Nanobody design against a Sutterella AlpA-family regulator

The target was an AlpA-family transcriptional regulator from Sutterella, possibly a single domain of it. The site was mostly helical, with adjoining loops, and combined nonpolar and charged side chains.

Target sequence: MTKKKPTENEVNGLDQGRPAQHSEKAGFPFFYLRLRMVCEITGLSKTTVYEYSRNDPDFPKPVKLGATCTAWRSDELAAWMDSRPRALMEGMA

Starting nanobody (VHH) sequence: QVQLQESGGGLVQPGGSLRLSCAASGRISSINLVSWFRQAPGKEREFVATATWSGSTTFYADSVQGRFTVSRDNAKNTVYLQMNSLKPEDTAVYYCAIMLRLSTGRTGLYWGQGTQVTVSS

The two are predicted to dock like this:
């Protein structure tokens, strides 16, 4: 059980959701999420995901896994979702 | 804090079935995404299946499509991987990964420690 934390894997893969690595850095392993899954998790449209990727400094920068294969890191997406401001809803006002 | 515990692994003959469980413990408000991965000795960890918690979007690796099914139990914060028609090539340590929201509102990605599945004559 005394195994060190896994090394981060930066290899481009062909499959969806392939785990990238066991990180040697302090942190959790991550895997890649393709556009459809990102949209489902965040509730954002395809257009908005690309817009945020390009223009929002807080949104995860996408990774090119191939010429036409774009993906987002699961850990960065979770962090972005975690950092979203809380809305003040009518019941709280 | 959150811990994921996989269970349900074991030794099974080719053609058999197993159901893996991944129980999330902690003060959890909701679950967003469930994924299953596996790693055979000497190989890289590979994707098996992923699903949104609602079940509206599900994706399986080609090698398991039609044989494996992801499901869940909302009351227990537990996800399952039903594995049917098992083949020796399915032998691996299986890991679950869950993106979830804590009762504090924090969102995080968590991994289990794995459960061994061995398919052998």
């Amino acid at each position: 059980m005394t195994k060190k934390k896994p090394t981060e894997n930066e290899v481009n893969g062909l499959d969806q959701g392939r785990p990238a690595q066991h990180s040697e850095k302090a942190g959790f392993p991550f895997f890649y999420l393709r556009l459809r899954m990102v949209c489902e998790i965040t509730g954002l449209s395809k257009t908005t995901v690309y817009e945020y990727s390009r223009n929002d400094p807080d949104f995860p920068k996408p990774v090119k896994l191939g010429a036409t294969c774009t993906a987002w890191r699961s850990d960065e997406l979770a962090a972005w979702m975690d950092s979203r401001p809380r809305a003040l809803m009518e019941g709280m006002a | 804090q959150v811990q994921l515990q996989e269970s349900g692994g074991g030794l099974v003959q080719p053609g058999g079935s197993l159901r893996l469980s991944c129980a999330a413990s902690g003060r959890i408000s909701s679950i967003n995404l469930v994924s299953w991965f596996r790693q055979a000795p000497g190989k890289e960890r590979e994707f098996v299946a992923t699903a949104t918690w609602s079940g509206s979007t599900t994706f399986y690796a080609d090698s398991v499509q039609g044989r494996f099914t992801v499901s869940r139990d909302n009351a227990k914060n537990t996800v399952y991987l039903q594995m049917n028609s098992l083949k020796p090539e399915d032998t691996a340590v299986y890991y679950c990964a869950i993106m979830l929201r804590l009762s504090t509102g924090r969102t995080g990605l968590y991994w289990g420690q794995g459960t061994q599945v061995t398919v052998s004559s």

All structures and outcomes here were computed, not measured, by predicting each complex and assessing its interface. Numbering runs sequentially along each chain rather than following an antibody scheme.

Initially, target Phe31 lay against binder Leu33, Ser35, Phe37, Ala97, Leu109 and Trp111. The binder's CDR2 loop met target Arg36, Met37 and Glu40, while CDR3 reached target Ser74, Ala78, Met81 and Asp82. Every substitution below was in the binder, and each variant was built on and compared with the best design so far.

Variant 1. S54N+T57S+T107Y ranked about level with the start and was not kept. In CDR2, Asn54 made no stable contact, and Ser57 retained the hydrogen bond to target Glu40 while adding one to Arg36. In CDR3, Tyr107 still met target Met81 and Asp82 but left Ala78.

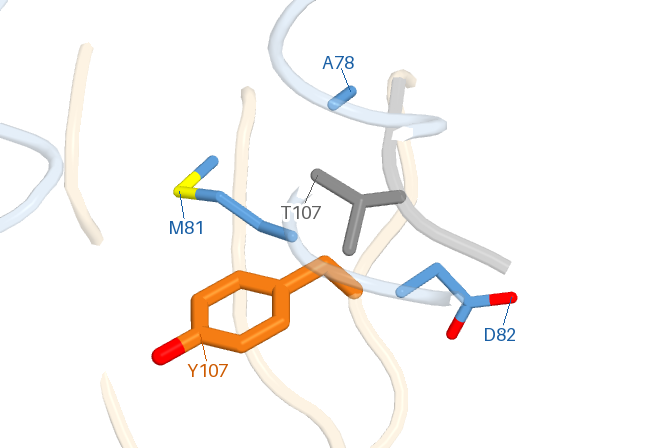
T107Y near target Ala78, Met81 and Asp82, with the old side chain gray, the new one orange and target residues blue. Throughout, dashed lines are the polar contacts of just the one model drawn; the text counts only contacts that most of the models share.

Variant 2. R101I was predicted to be harmless but no help, so the starting design stayed. Neither arginine nor isoleucine at this CDR3 position engaged the target steadily, which may be why losing the charge mattered little.

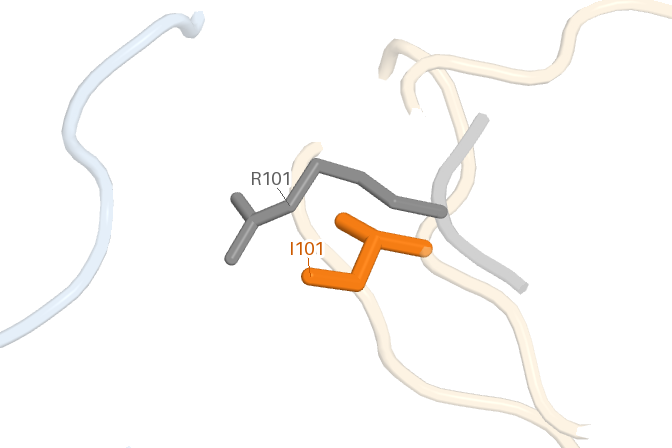
R101I, with the old binder laid onto the new pose and no target residue near enough to draw.

Variant 3. R101E+G108R+L109I, all in CDR3, left the ranking essentially unchanged and was set aside. Arg108 gained a salt bridge to target Asp82, Ile109 traded target Phe31 for Ala78, and Glu101 found no partner. Gains and losses may have cancelled as the pose moved.

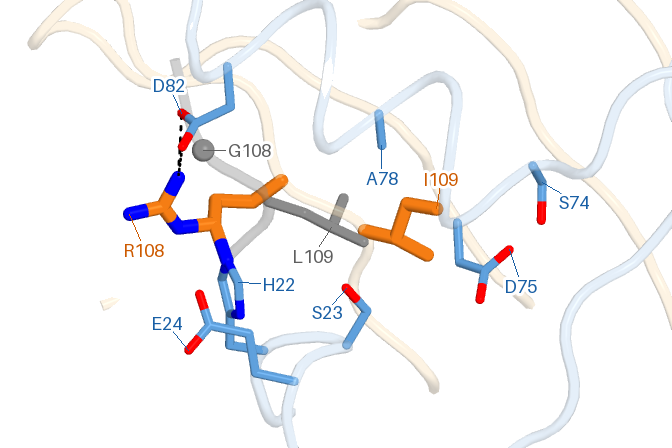
L109I and G108R near target Ser74, Asp75, Ala78 and Asp82.

Variant 4. T107V ranked better and became the best design so far. Like threonine, valine rested against target Ala78, Met81 and Asp82, with a backbone hydrogen bond to Asp82. Exchanging a hydroxyl for a methyl may have suited the nonpolar neighbours. The pose also moved, bringing binder Asn32 onto target Ile41 and letting binder Thr52 hydrogen-bond to target Glu40, so the benefit need not have been local.

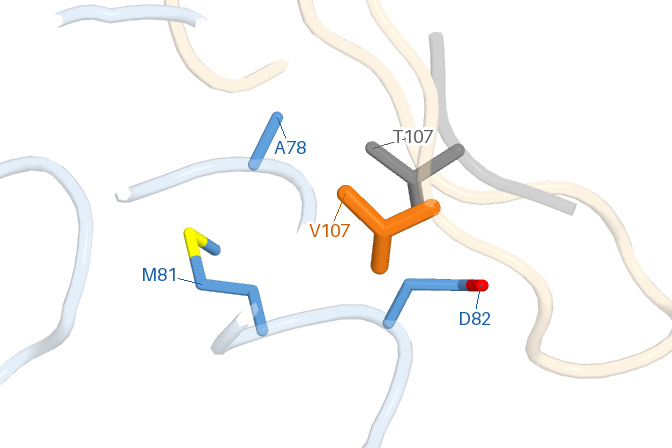
T107V beside target Ala78, Met81 and Asp82.

Variant 5. The predicted effect of A51V+G105Y+L109M was strongly negative, and it was dropped. Binder Leu109 had rested on target Phe31, whereas binder Ala51 and Gly105 had only grazed target Met37 and Arg86, respectively. The variant could not be placed reliably, leaving the cause unresolved.

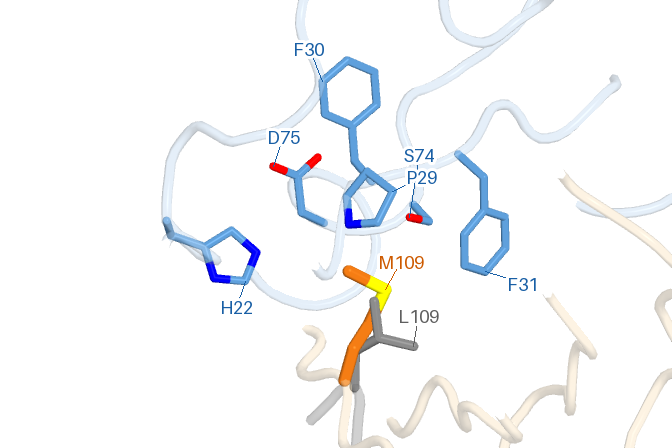
L109M laid onto the earlier pose, near target Pro29, Phe31 and Ser74.

Variant 6. L33F+F59L+M99I was computed to be favorable and was carried forward. In CDR1, Phe33 kept leucine's contacts with target Phe31, Leu33, Met37 and Ile41, and its larger ring may have filled this hydrophobic patch better. In CDR2, Leu59 kept target Met37 and added Gly17 and Arg18, while Ile99 in CDR3 moved from target Ser74 and Ala78 to Ile41. No substitution could be credited individually.

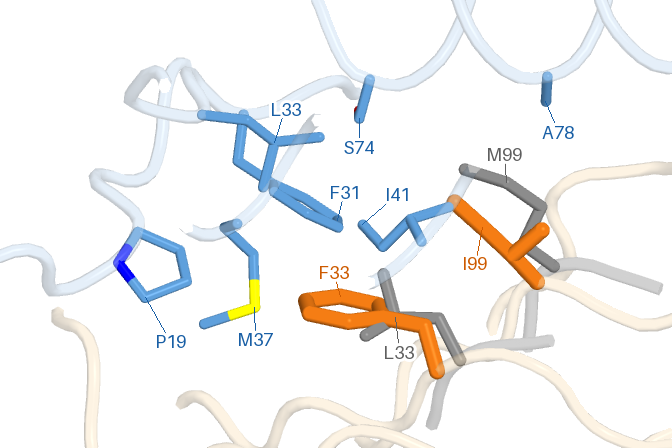
L33F and M99I with target Phe31, Leu33, Met37 and Ile41.

Variant 7. T50L+R106N+V107M ranked far lower and was discarded. Binder Thr50 had touched target Pro19, Val107 had met target Met81 and Asp82, and Arg106 had formed a salt bridge with that aspartate. Neutral asparagine cannot supply the charge pairing, a plausible cost, but no dependable pose emerged to check this.

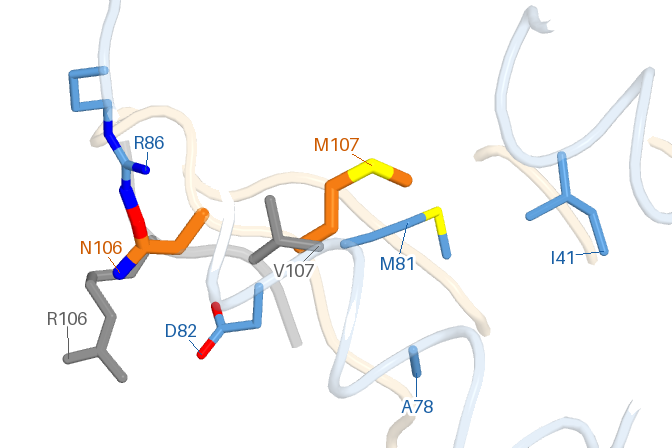
V107M and R106N near target Met81, Asp82 and Arg86.

Variant 8. A97R+T104Q+V107I was predicted to be very harmful and was not kept. These CDR3 positions had provided packing on target Phe31, a backbone hydrogen bond to target Arg86, and contact with target Met81 and Asp82, respectively. The new arrangement was uncertain, though a long, charged arginine probably fitted poorly where alanine had met an aromatic ring.

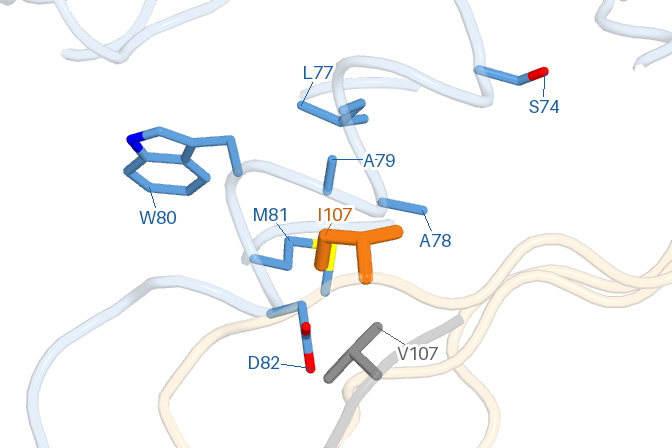
V107I laid onto the earlier pose, near target Ala78, Met81 and Asp82.

Variant 9. N32L+V34N+V107Y ranked higher and became the best design so far. Tyr107 preserved valine's packing on target Met81 and Asp82 and the backbone hydrogen bond. In CDR1, position 32 still only brushed target Ile41 and Met81, and position 34 still had no regular partner. Binder Ser56 lost its hydrogen bond to target Glu40. The contacts did not explain the gain.

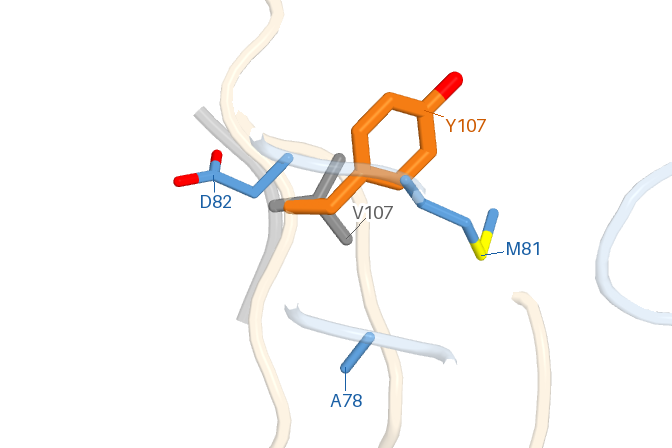
V107Y against target Ala78, Met81 and Asp82.

Variant 10. G105I+R106Y+Y107R was computed to be highly unfavorable and was rejected. It removed the Arg106 salt bridge to target Asp82, put a charge where tyrosine had met target Met81, and enlarged a glycine near target Arg86. No trustworthy pose resulted, so an arginine one position along apparently did not compensate in this combination.

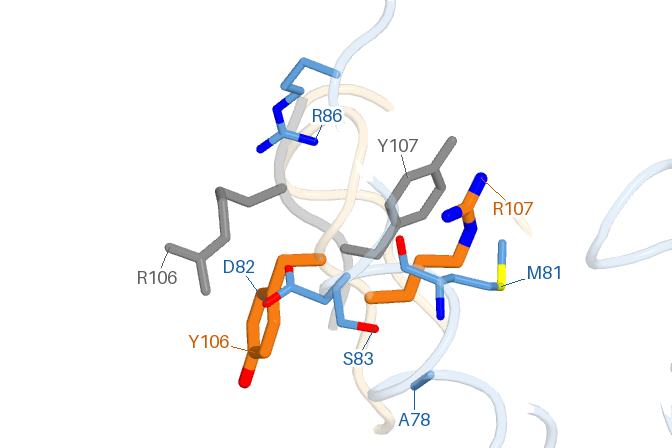
Y107R and R106Y laid onto the earlier pose, near target Met81, Asp82 and Arg86.

Variant 11. L32K+R106L+G108P ranked far worse and was dropped. Binder Leu32 and Gly108 had been marginal contacts, while Arg106 had paired with target Asp82. Losing that pairing, or constraining the CDR3 backbone with proline, could have been responsible, but the modelled placement was too uncertain to tell.

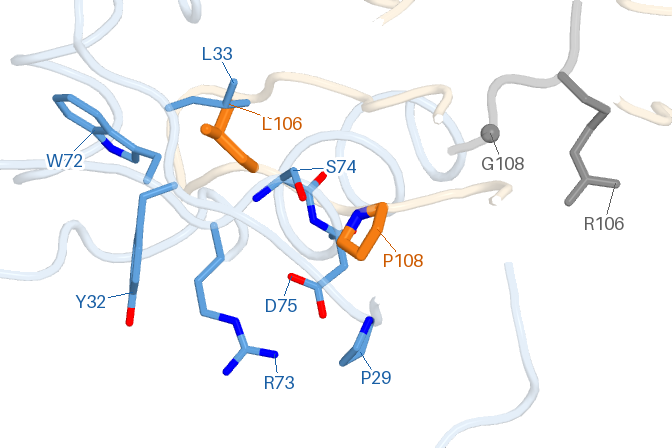
R106L and G108P laid onto the earlier pose, near target Trp72, Arg73, Ser74 and Asp75.

Variant 12. Y110I had a large negative predicted effect and was not adopted. Neither residue at this CDR3 position touched the target consistently, so contacts offered no explanation. The tyrosine may instead have supported the loop between binder Leu109 and Trp111.

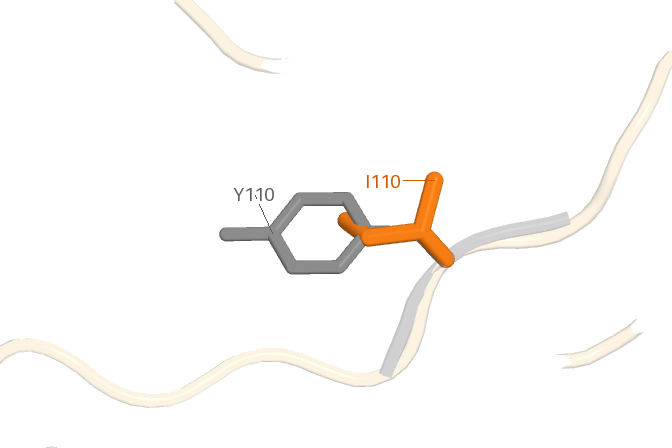
Y110I, with the old binder laid onto the new pose and no target residue within drawing range.

Variant 13. F33L+T104I+Y110N ranked lower and was set aside. The smaller side chain at binder position 33 kept target Phe31, Met37 and Ile41 but lost target Leu33. Binder Ile104 and Asn110 made no lasting contacts, and the pose shifted. Reduced hydrophobic packing and the removal of binder Tyr110 were both plausible causes.

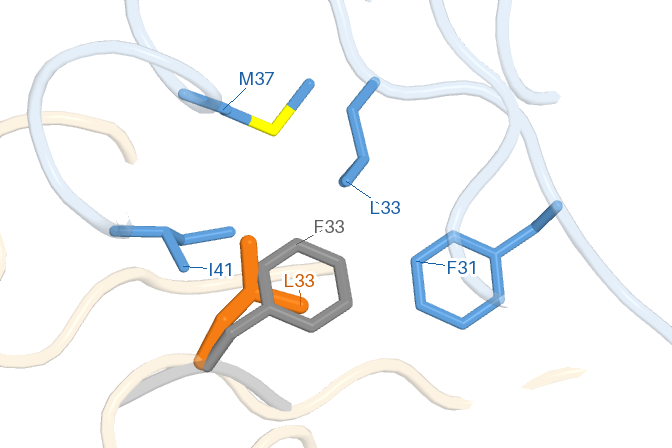
F33L, with the old binder laid onto the new pose, among target Phe31, Leu33, Met37 and Ile41.

Variant 14. S56G+R101Q+L102A was predicted to be helpful and was carried forward. None of these CDR2 and CDR3 positions held a stable target contact before or after. An indirect effect on loop shape was possible, but the contacts gave no reason for the improvement.

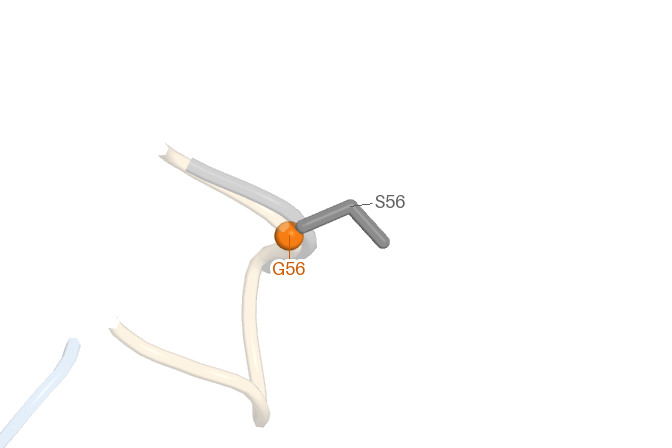
S56G, with the old binder laid onto the new pose and no target residue close enough to show.

Variant 15. T57H+Y107K+G108R ranked much lower and was rejected. Binder Thr57 had hydrogen-bonded to target Glu40, Tyr107 had lain against target Met81 and Asp82, and Gly108 had skimmed target Ala78. Histidine's bulk or the run of positive charges in CDR3 might have interfered, although no reliable complex was obtained.

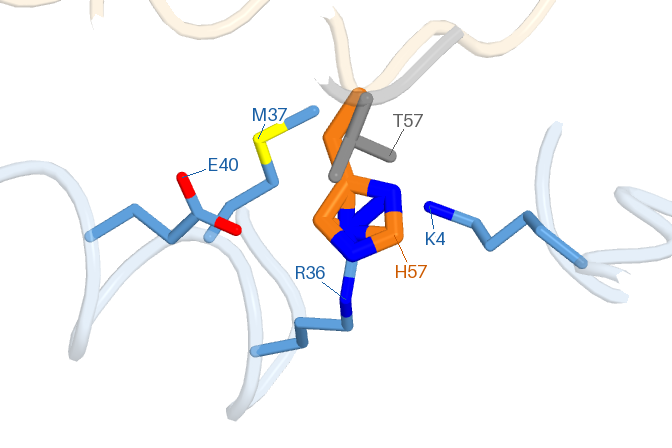
T57H near target Arg36, Met37 and Glu40.

Variant 16. G55H+L59Q+L109K was computed to be strongly unfavorable and was discarded. Binder Gly55 had sat at the fringe of target Glu40, Leu59 on target Met37, and Leu109 on target Phe31, Ser74 and Asp75. The pose became uncertain, perhaps because polar and charged side chains replaced leucines covering nonpolar surface.

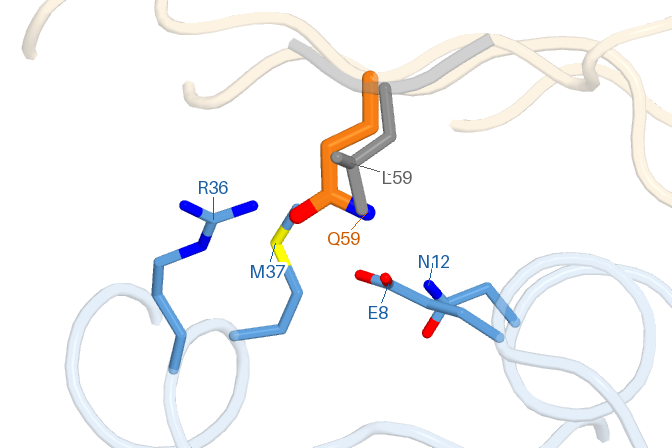
L59Q laid onto the earlier pose, near target Asn12, Arg36 and Met37.

Variant 17. T57V ranked worse and was not kept. Valine, similar in size to threonine, still touched target Arg36 and Met37 but could only rest against Glu40 without hydrogen-bonding to it. Binder Thr52 also lost its bond to that glutamate, while binder Gly55 gained a backbone one. The exchange that had helped at position 107 probably hurt here because this hydroxyl had a carboxylate partner.

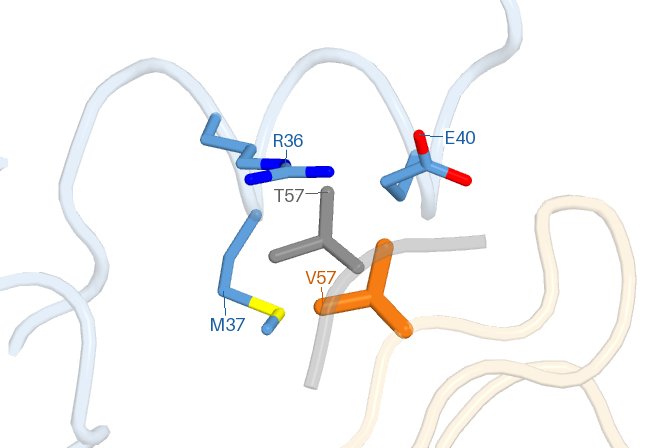
T57V beside target Arg36, Met37 and Glu40.

The overall best was variant 14, which ranked far better than the start, with a moderately confident predicted interface. It carried N32L+L33F+V34N+S56G+F59L+M99I+R101Q+L102A+T107Y.

Final sequence: QVQLQESGGGLVQPGGSLRLSCAASGRISSILFNSWFRQAPGKEREFVATATWSGGTTLYADSVQGRFTVSRDNAKNTVYLQMNSLKPEDTAVYYCAIILQASTGRYGLYWGQGTQVTVSS

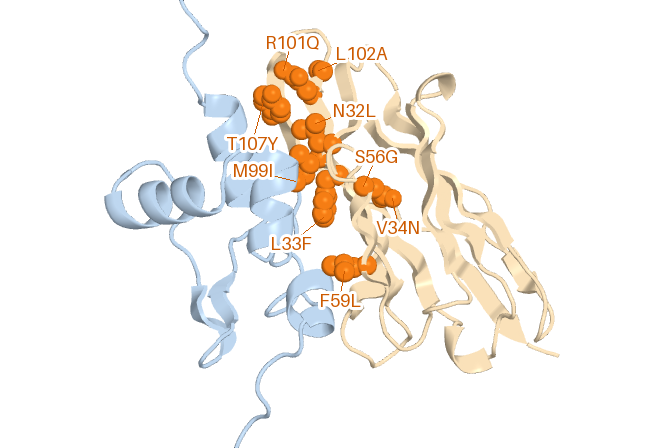
The final complex, with the target pale blue, the binder pale orange and side chains that differ from the start as orange spheres.

The predictions favored hydrophobic cover over target Phe31, Met37 and Ile41. The binder supplied it with aromatic Phe33, aliphatic Leu59, Ile99 and Leu109, small Ala97, and framework Phe37 and Trp111. At binder position 107, beside target Met81, the improved designs carried uncharged valine or tyrosine, although combinations containing methionine or isoleucine there fared badly.

Around that core, the predictions favored partners for the target's acids: a small hydroxyl side chain at binder position 57, alongside Thr52, for target Glu40, and binder Arg106 for target Asp82. Every variant replacing that arginine ranked far worse, though none changed it alone.

Single substitutions argued against removing the hydroxyl at binder position 57 or replacing binder Tyr110, despite its lack of steady target contact. Combined substitutions suggested, less firmly, avoiding positive charge at binder positions 97, 107 and 109 and a polar side chain at 59.